Client: My target is an HTH arsR-type domain-containing protein from Rhodobacterales, with this sequence: MKIESPHTDDLDLAIAASSFAALGSEQRLGVLRVLVRAGPDGLNIGTLGERSGVTGSTLTHHVKILAQAGLVKQARQGRSIICAAVAYDQIKSLSNFLLTACCADSTTACKDHDHG

The starting binder is an antibody Fv: VH: QVELVQSGAEVKKPGESLKISCKGSGYTFTDYTIGWVRQAPGKGLEWMGEINPKKSKAEYSPSFQGQVTISADKSISTAYLQWSSLKASDTAMYYCARDLQDIGAYEYWGQGTLVTVSS VL: DIALTQPASVSGSPGQSITISCTGTSSDIGYGDGVSWYQQHPGKAPKLMIYEVSKRPSGVSNRFSGSKSGNTASLTISGLQAEDEADYYCSSIDIEQSAEVFGGGTKLTVL

Computed backbone of the complex, before any changes:
Amino acid sequence: MKIESPHTDDLDLAIAASSFAALGSEQRLGVLRVLVRAGPDGLNIGTLGERSGVTGSTLTHHVKILAQAGLVKQARQGRSIICAAVAYDQIKSLSNFLLTACCADSTTACKDHDHG
Amino acid sequence: QVELVQSGAEVKKPGESLKISCKGSGYTFTDYTIGWVRQAPGKGLEWMGEINPKKSKAEYSPSFQGQVTISADKSISTAYLQWSSLKASDTAMYYCARDLQDIGAYEYWGQGTLVTVSS
Amino acid sequence: DIALTQPASVSGSPGQSITISCTGTSSDIGYGDGVSWYQQHPGKAPKLMIYEVSKRPSGVSNRFSGSKSGNTASLTISGLQAEDEADYYCSSIDIEQSAEVFGGGTKLTVL
Repeated sequence: MKIESPHTDDLDLAIAASSFAALGSEQRLGVLRVLVRAGPDGLNIGTLGERSGVTGSTLTHHVKILAQAGLVKQARQGRSIICAAVAYDQIKSLSNFLLTACCADSTTACKDHDHG
Repeated sequence: QVELVQSGAEVKKPGESLKISCKGSGYTFTDYTIGWVRQAPGKGLEWMGEINPKKSKAEYSPSFQGQVTISADKSISTAYLQWSSLKASDTAMYYCARDLQDIGAYEYWGQGTLVTVSS
Repeated sequence: DIALTQPASVSGSPGQSITISCTGTSSDIGYGDGVSWYQQHPGKAPKLMIYEVSKRPSGVSNRFSGSKSGNTASLTISGLQAEDEADYYCSSIDIEQSAEVFGGGTKLTVL
């Protein structure tokens, strides 16, 4: 029997904080977005640099931070290190973390969240 | 025992084609990447590229991209390095080497193939 | 074609320790653990002495040790012996080029 994690947003706060901290850089956010667009096969560091406009030690520093935050996976293939964004579900749940239970403690109806 | 045996020395003229070989034995050939390393007379080592025989996928140093072709025939456990048109500057010792279990280090080396290209 | 900097030569007496340096950049030596050291005697193929910065292959003496700090890797040979006289090359994976890069080599002389 699997028990889904029903109401763990509070339990996940430390993870969410780590992930958002990793995304608190324009360059790092841009790097992650390039990897999201590349899909599950990922990109090597050289191609990632070309597409993100971030190169050298700055790029490798950002990739390490993203990997430590669990947003990027790395795998060695011979002389290449292939970087890929984590699964779509994981990226989506991070964005949804901020919106869960919006207006729950409000006595006024919150209309701005209806339909995106 | 793991062994890489390379084809014999070659003496060529500029403009000629050449294909040299590296036969692996004593291991499952398709489980390991084979790299090619050049050493010009009196000079250091230069990485040319490598091939994953299972995927038949070659990768090249930027310095050698388009200059050579790396290939493999897994039915005879042999990797190849090939030029379509040799230059005098291609005179060098050429080694094949086997990667140590995908860690990016060459544990076993062939004996080398001396290629001499004289104008 | 040479991306990593090594001293051209080093020397030592039997029984002494010596260190050979190898300096690169943040995309190779400074990035990760893809640093190796090779020994080459005249007329022979290179032999792997150290991989992943500090690991020794089976059959390599513990007199050989490796380390790195920042963009510089080091090979230390303790208890020098006559047969250690050879050329030594460092190498590293360059993650931007998806390639291996070698140092220019160091000739070790045992006096």

How does it sit on the target?

Consultant: It has no reliably predicted position, so its contacts cannot be assigned. The structures and binding outcomes here are all predictions, with no experimental measurements behind them. Residues are numbered sequentially along each chain, without an antibody numbering scheme.

Client: What does light-chain S98T, in CDR-L3, do?

Consultant: The serine has no known partners in the starting design. Predicted binding is reduced, so the start remains the incumbent, meaning the best design so far. Threonine keeps the hydroxyl and adds a methyl group, but this variant cannot be placed reliably either, and no contacts explain the loss.

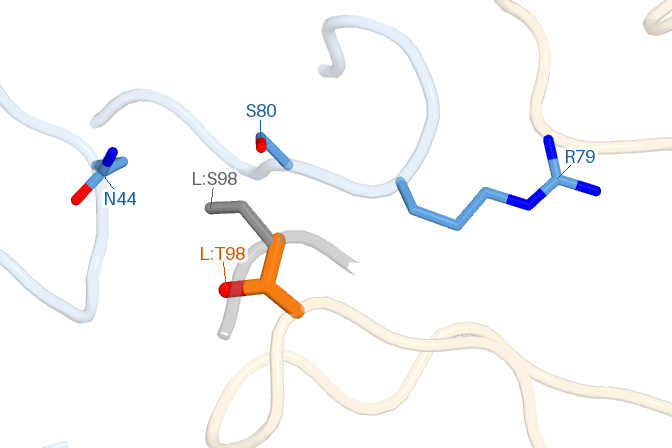
Light-chain S98T with target N44, R79 and S80, showing the old side chain in gray, the new one in orange and the target's residues in blue. Here and below, any dashes link polar atoms that lie close in one sampled model; some don't hold up in repeat predictions, and the text doesn't count them.

Client: And light-chain G34Y, in CDR-L1?

Consultant: The glycine has no side chain and no assignable contacts. This variant is predicted to bind better and becomes the incumbent. The complex now takes a defined arrangement, with the tyrosine lying against target R76 and I81. An aromatic ring suits both the flat end of an arginine and a hydrophobic isoleucine, so it probably supplies a packing surface that helps seat the antibody.

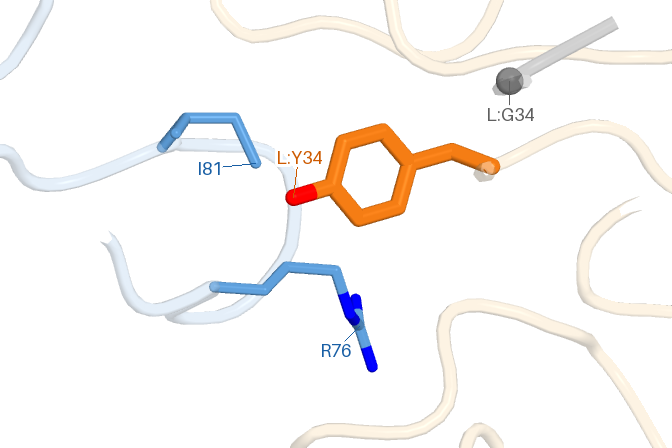
Light-chain G34Y, shown with target R76 and I81.

Client: What about the same replacement nearby, light-chain G30Y?

Consultant: This CDR-L1 glycine forms a hydrogen bond to target K64 through its backbone. Predicted binding is essentially unchanged, and the glycine stays. The tyrosine finds no lasting partner on the target. Elsewhere, light-chain E96 gains a hydrogen bond to the backbone of target G56, while heavy-chain E59 loses one to target S80. An added ring seems to offer little unless it has a surface to rest on.

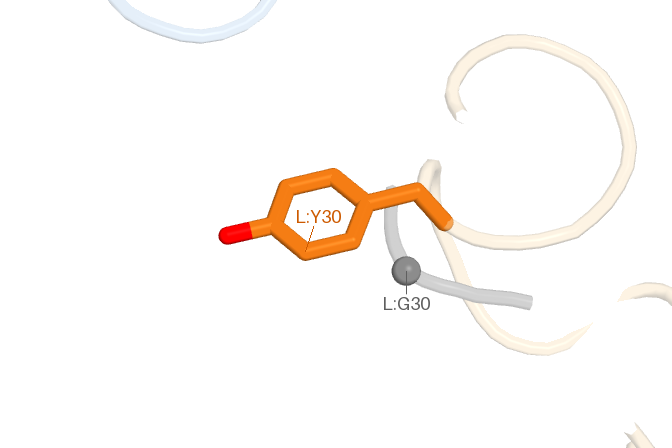
Light-chain G30Y, with no target residue near enough to be drawn.

Client: How does heavy-chain E50Q fare?

Consultant: This CDR-H2 glutamate rests against target G78, hydrogen-bonds to the backbone of target R79 and forms a salt bridge with that arginine's side chain. The replacement brings a large predicted loss and is set aside. The antibody no longer has a dependable placement. Glutamine has nearly the same shape and can still form hydrogen bonds, which points to the negative charge as the missing ingredient.

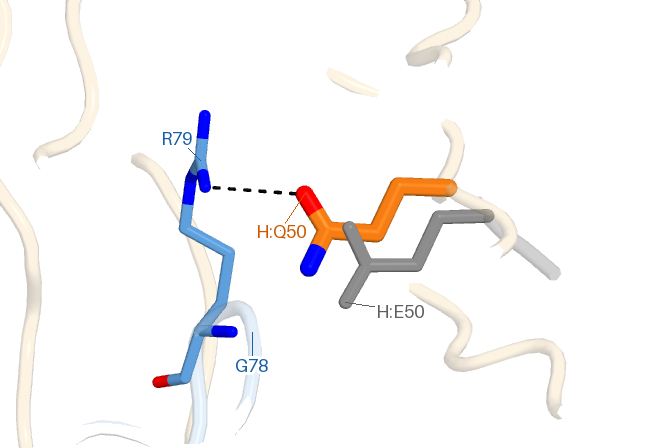
Heavy-chain E50Q beside target G78 and R79.

Client: And heavy-chain E50D?

Consultant: The same glutamate contacts with target G78 and R79 are at stake. The modelled interaction gets much weaker, so the incumbent keeps its glutamate. Again, no clear arrangement emerges. Aspartate retains the charge but is shorter by a methylene group. Taken together, the glutamine and aspartate variants suggest that this position needs both a negative charge and enough reach to deliver it.

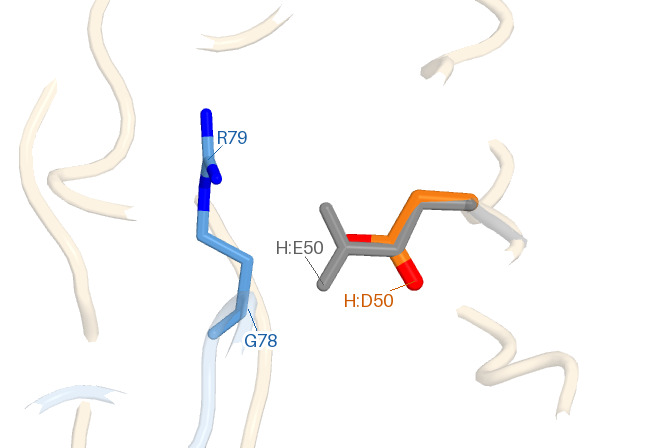
Heavy-chain E50D laid onto the earlier design's pose, with target G78 and R79.

Client: What happens with heavy-chain L100I, in CDR-H3?

Consultant: The leucine's backbone forms a hydrogen bond to target R76. The replacement is predicted to be neutral and is not carried forward. Isoleucine only grazes that arginine, and the hydrogen bond is no longer seen. Neither side chain appears to do much at the interface, which may explain the tolerance.

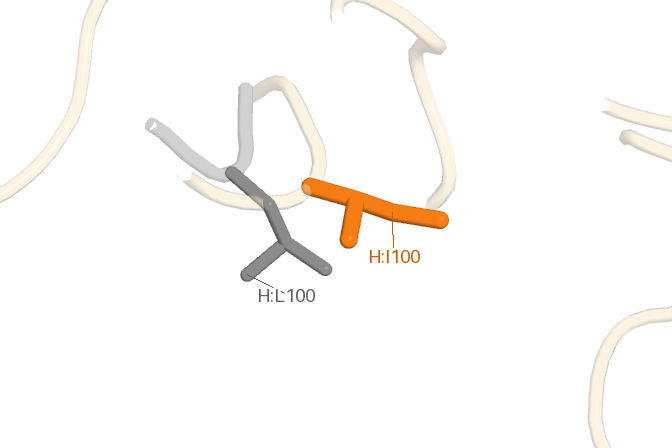
Heavy-chain L100I, with no target residue within drawing distance.

Client: What about light-chain Y31E?

Consultant: This CDR-L1 tyrosine lies against target T60, K64 and Q74, and hydrogen-bonds to the last of these. Predicted binding is about the same, so the tyrosine remains. The glutamate contacts target S57 and T60, with a hydrogen bond to the threonine. Meanwhile, the hydrogen bonds from heavy-chain E59 to target S80 and from light-chain G30 to target K64 disappear, as does the packing of light-chain I95 against target T60. The new polar contact may offset these losses, suggesting that this patch accepts more than one kind of chemistry.

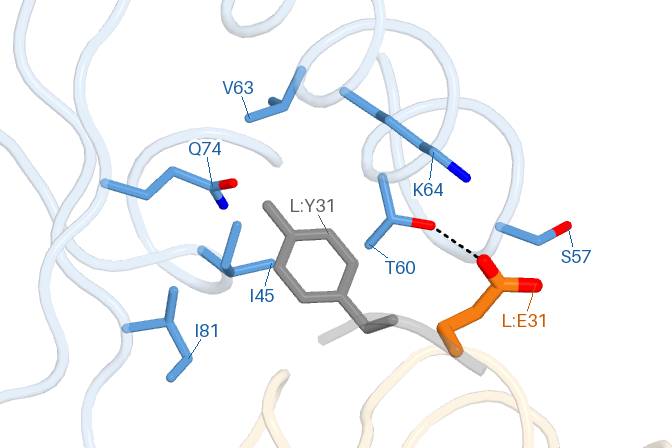
Light-chain Y31E among target residues including S57, T60, K64 and Q74.

Client: How does light-chain A99Y compare with the incumbent?

Consultant: The alanine, in CDR-L3, makes only glancing contact with target R79. The variant is predicted to bind worse, and alanine is retained. There is no trustworthy placement from which to read new contacts. One possibility is that tyrosine is too bulky for the space beside the arginine.

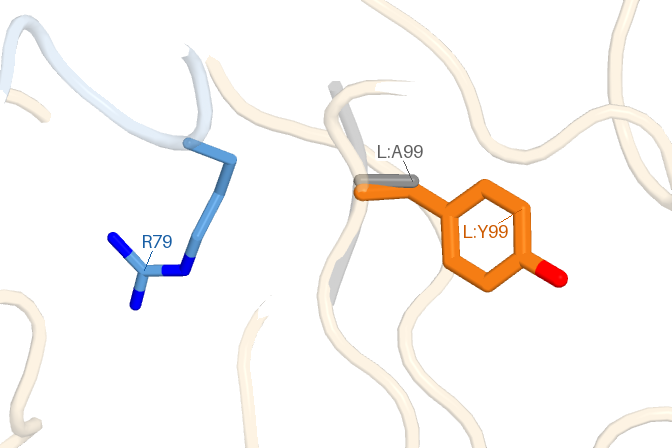
Light-chain A99Y, shown with target R79.

Client: And heavy-chain G104P?

Consultant: This CDR-H3 glycine just brushes target R76 and R79. Predicted binding is improved, and the proline joins light-chain G34Y in the incumbent. It packs against both arginines, and its backbone hydrogen-bonds to target R79. Heavy-chain D102 also gains a backbone hydrogen bond to target R76. In exchange, heavy-chain E59 loses its hydrogen bond to target S80, light-chain Y31 its packing against target Q74, and light-chain I93 its packing against target R76. Proline probably helps by adding a compact packing surface and restraining the loop in a shape that presents its backbone to the arginines.

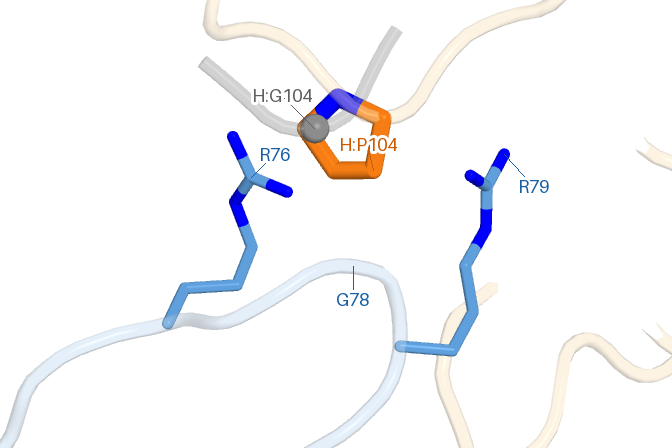
Heavy-chain G104P with target R76, G78 and R79.

Client: What does heavy-chain Y106G do?

Consultant: The tyrosine, also in CDR-H3, rests against target R79. Removing its side chain leaves predicted binding roughly unchanged, and the incumbent stands. Glycine makes no persistent contact with the target, and heavy-chain E50 stops packing against target R79. The ring evidently touches the arginine without contributing much, a reminder that a visible contact need not be an important one.

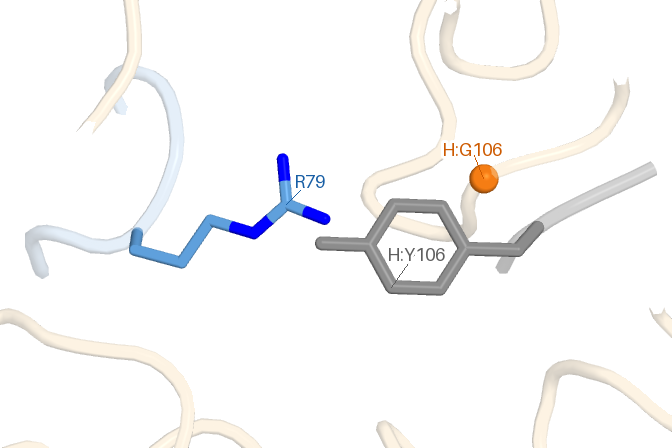
Heavy-chain Y106G beside target R79.

Client: What is the prediction for light-chain E100R?

Consultant: This CDR-L3 glutamate lies against target R79 and forms a salt bridge with it. The replacement is predicted to be strongly deleterious and is dropped. The variant has no settled position on the target. Reversing the charge removes a partner for the target arginine and puts a longer, positive side chain next to it, so repulsion and crowding are both plausible causes.

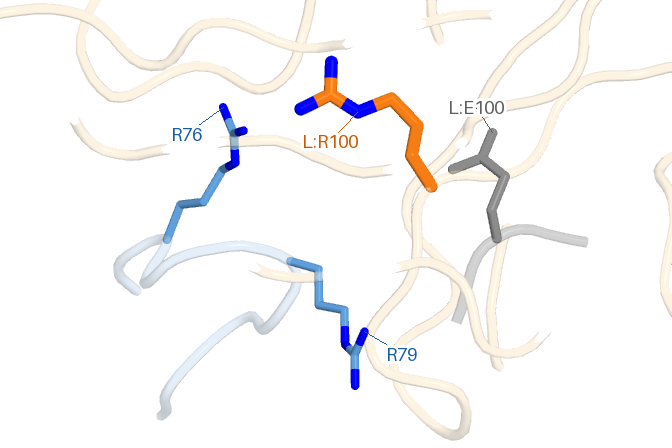
Light-chain E100R with target R76 and R79.

Client: How about heavy-chain Y106M?

Consultant: The incumbent still has the tyrosine resting on target R79. Methionine is predicted to be neutral, so it is not adopted. It makes only faint contact with the arginine, and heavy-chain E50 again loses its packing there. With tyrosine, glycine and methionine faring alike, side-chain size seems to matter little at this position.

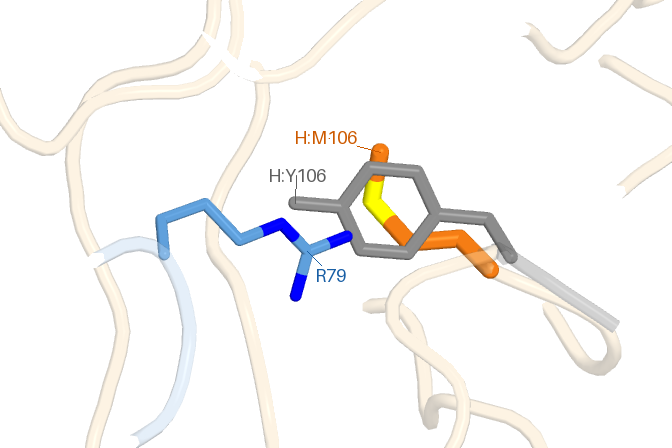
Heavy-chain Y106M, shown with target R79.

Client: And light-chain I95V?

Consultant: This CDR-L3 isoleucine packs against target I45, T60 and I81. The modelled interaction gets stronger, and the variant becomes the incumbent. Valine keeps the contacts with both target isoleucines and gives up the threonine. Light-chain S26 now hydrogen-bonds to target T60, and light-chain Y31 regains its packing against target Q74. Trimming the side chain may let CDR-L1 settle closer while preserving the hydrophobic contact.

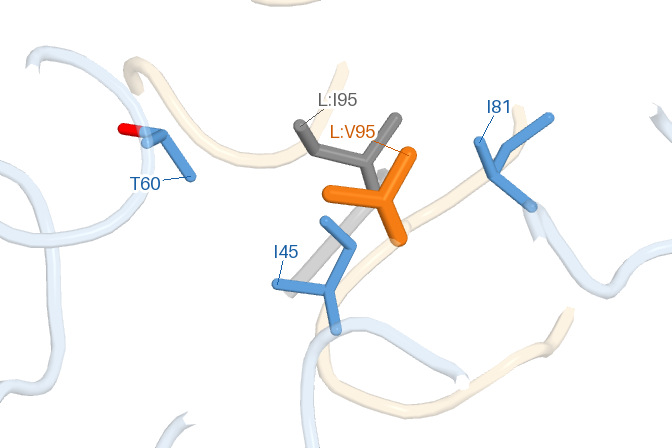
Light-chain I95V with target I45, T60 and I81.

Client: What happens with heavy-chain P104Q?

Consultant: The proline sits against target R76 and R79, with a backbone hydrogen bond to the latter. The result is a predicted loss, so proline stays. Glutamine contacts target R76, G78 and R79 and hydrogen-bonds to R76, while light-chain E52 gains a salt bridge with that same arginine. The backbone hydrogen bond to target R79 is gone, however. Both glycine and glutamine fall short of proline here, which suggests that loop shape and that backbone bond matter more than added side-chain contacts.

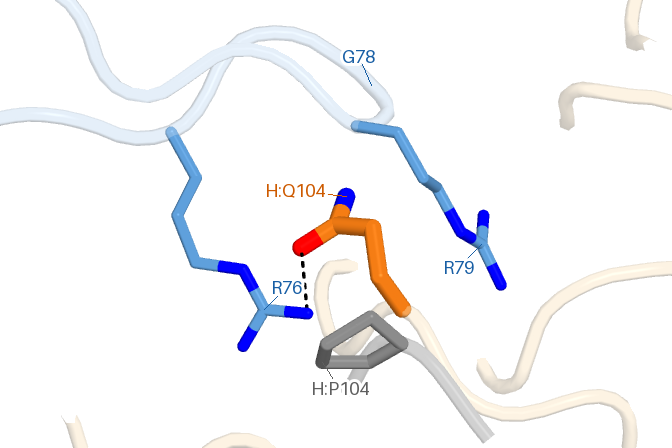
Heavy-chain P104Q beside target R76, G78 and R79.

Client: How does heavy-chain D99R fare?

Consultant: This CDR-H3 aspartate forms a salt bridge with target R79. Predicted binding is greatly reduced, and the aspartate is kept. The complex can no longer be placed with confidence. As with light-chain E100R, the likely cause is a bulky positive residue intruding into the acidic surroundings of the target arginine.

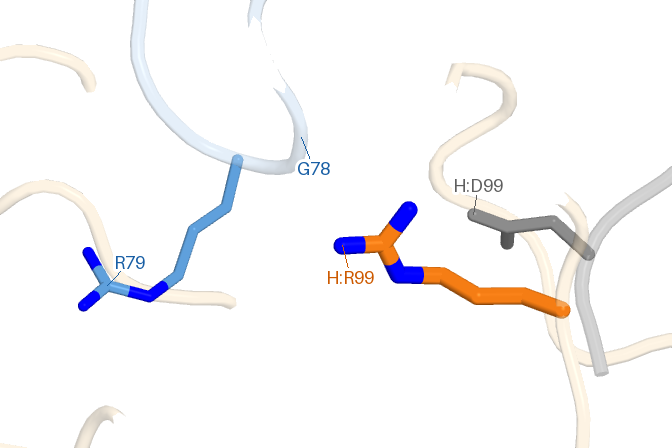
Heavy-chain D99R with target G78 and R79.

Client: Which design ranks best overall?

Consultant: The one combining light-chain G34Y, heavy-chain G104P and light-chain I95V. It is predicted to bind far better than the start, although confidence in its modelled interface is only moderate.

Its sequence is: VH: QVELVQSGAEVKKPGESLKISCKGSGYTFTDYTIGWVRQAPGKGLEWMGEINPKKSKAEYSPSFQGQVTISADKSISTAYLQWSSLKASDTAMYYCARDLQDIPAYEYWGQGTLVTVSS VL: DIALTQPASVSGSPGQSITISCTGTSSDIGYGDYVSWYQQHPGKAPKLMIYEVSKRPSGVSNRFSGSKSGNTASLTISGLQAEDEADYYCSSIDVEQSAEVFGGGTKLTVL

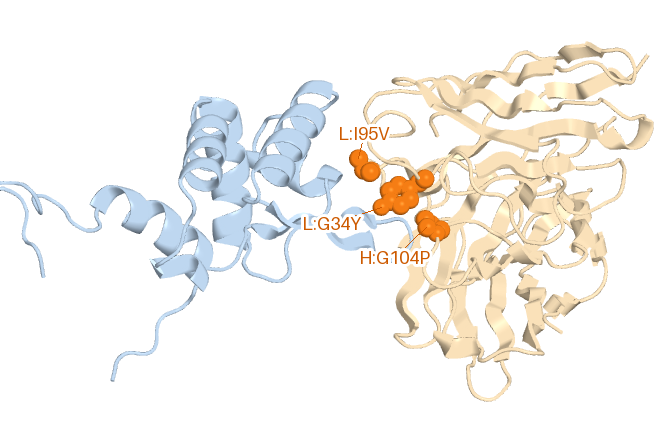
The whole final complex, with the target in pale blue, the binder in pale orange and the side chains that differ from the start as orange spheres.

Client: So what does this target want from a binder?

Consultant: Above all, the predictions favor an acidic pocket around target R79, formed by heavy-chain E50, heavy-chain D99 and light-chain E100. At heavy-chain position 50, they call for glutamate's length as well as its charge. Heavy-chain W47 and light-chain I93 also pack against this arginine, though no variant tests them.

Around that pocket, they favor a proline at heavy-chain 104 against target R76 and R79, a tyrosine at light-chain 34 against target R76 and I81, and a compact hydrophobic valine at light-chain 95 against target I45 and I81. Small residues are preferred at light-chain A99 and at light-chain S98, which hydrogen-bonds to target S80 in the best design. Heavy-chain 100 and 106 and light-chain 30 and 31 tolerate the replacements tried, with no predicted gain.

The predictions argue against neutralizing or shortening heavy-chain E50, placing positive charge beside target R79, enlarging light-chain 98 or 99, and trading the CDR-H3 proline for a more flexible residue.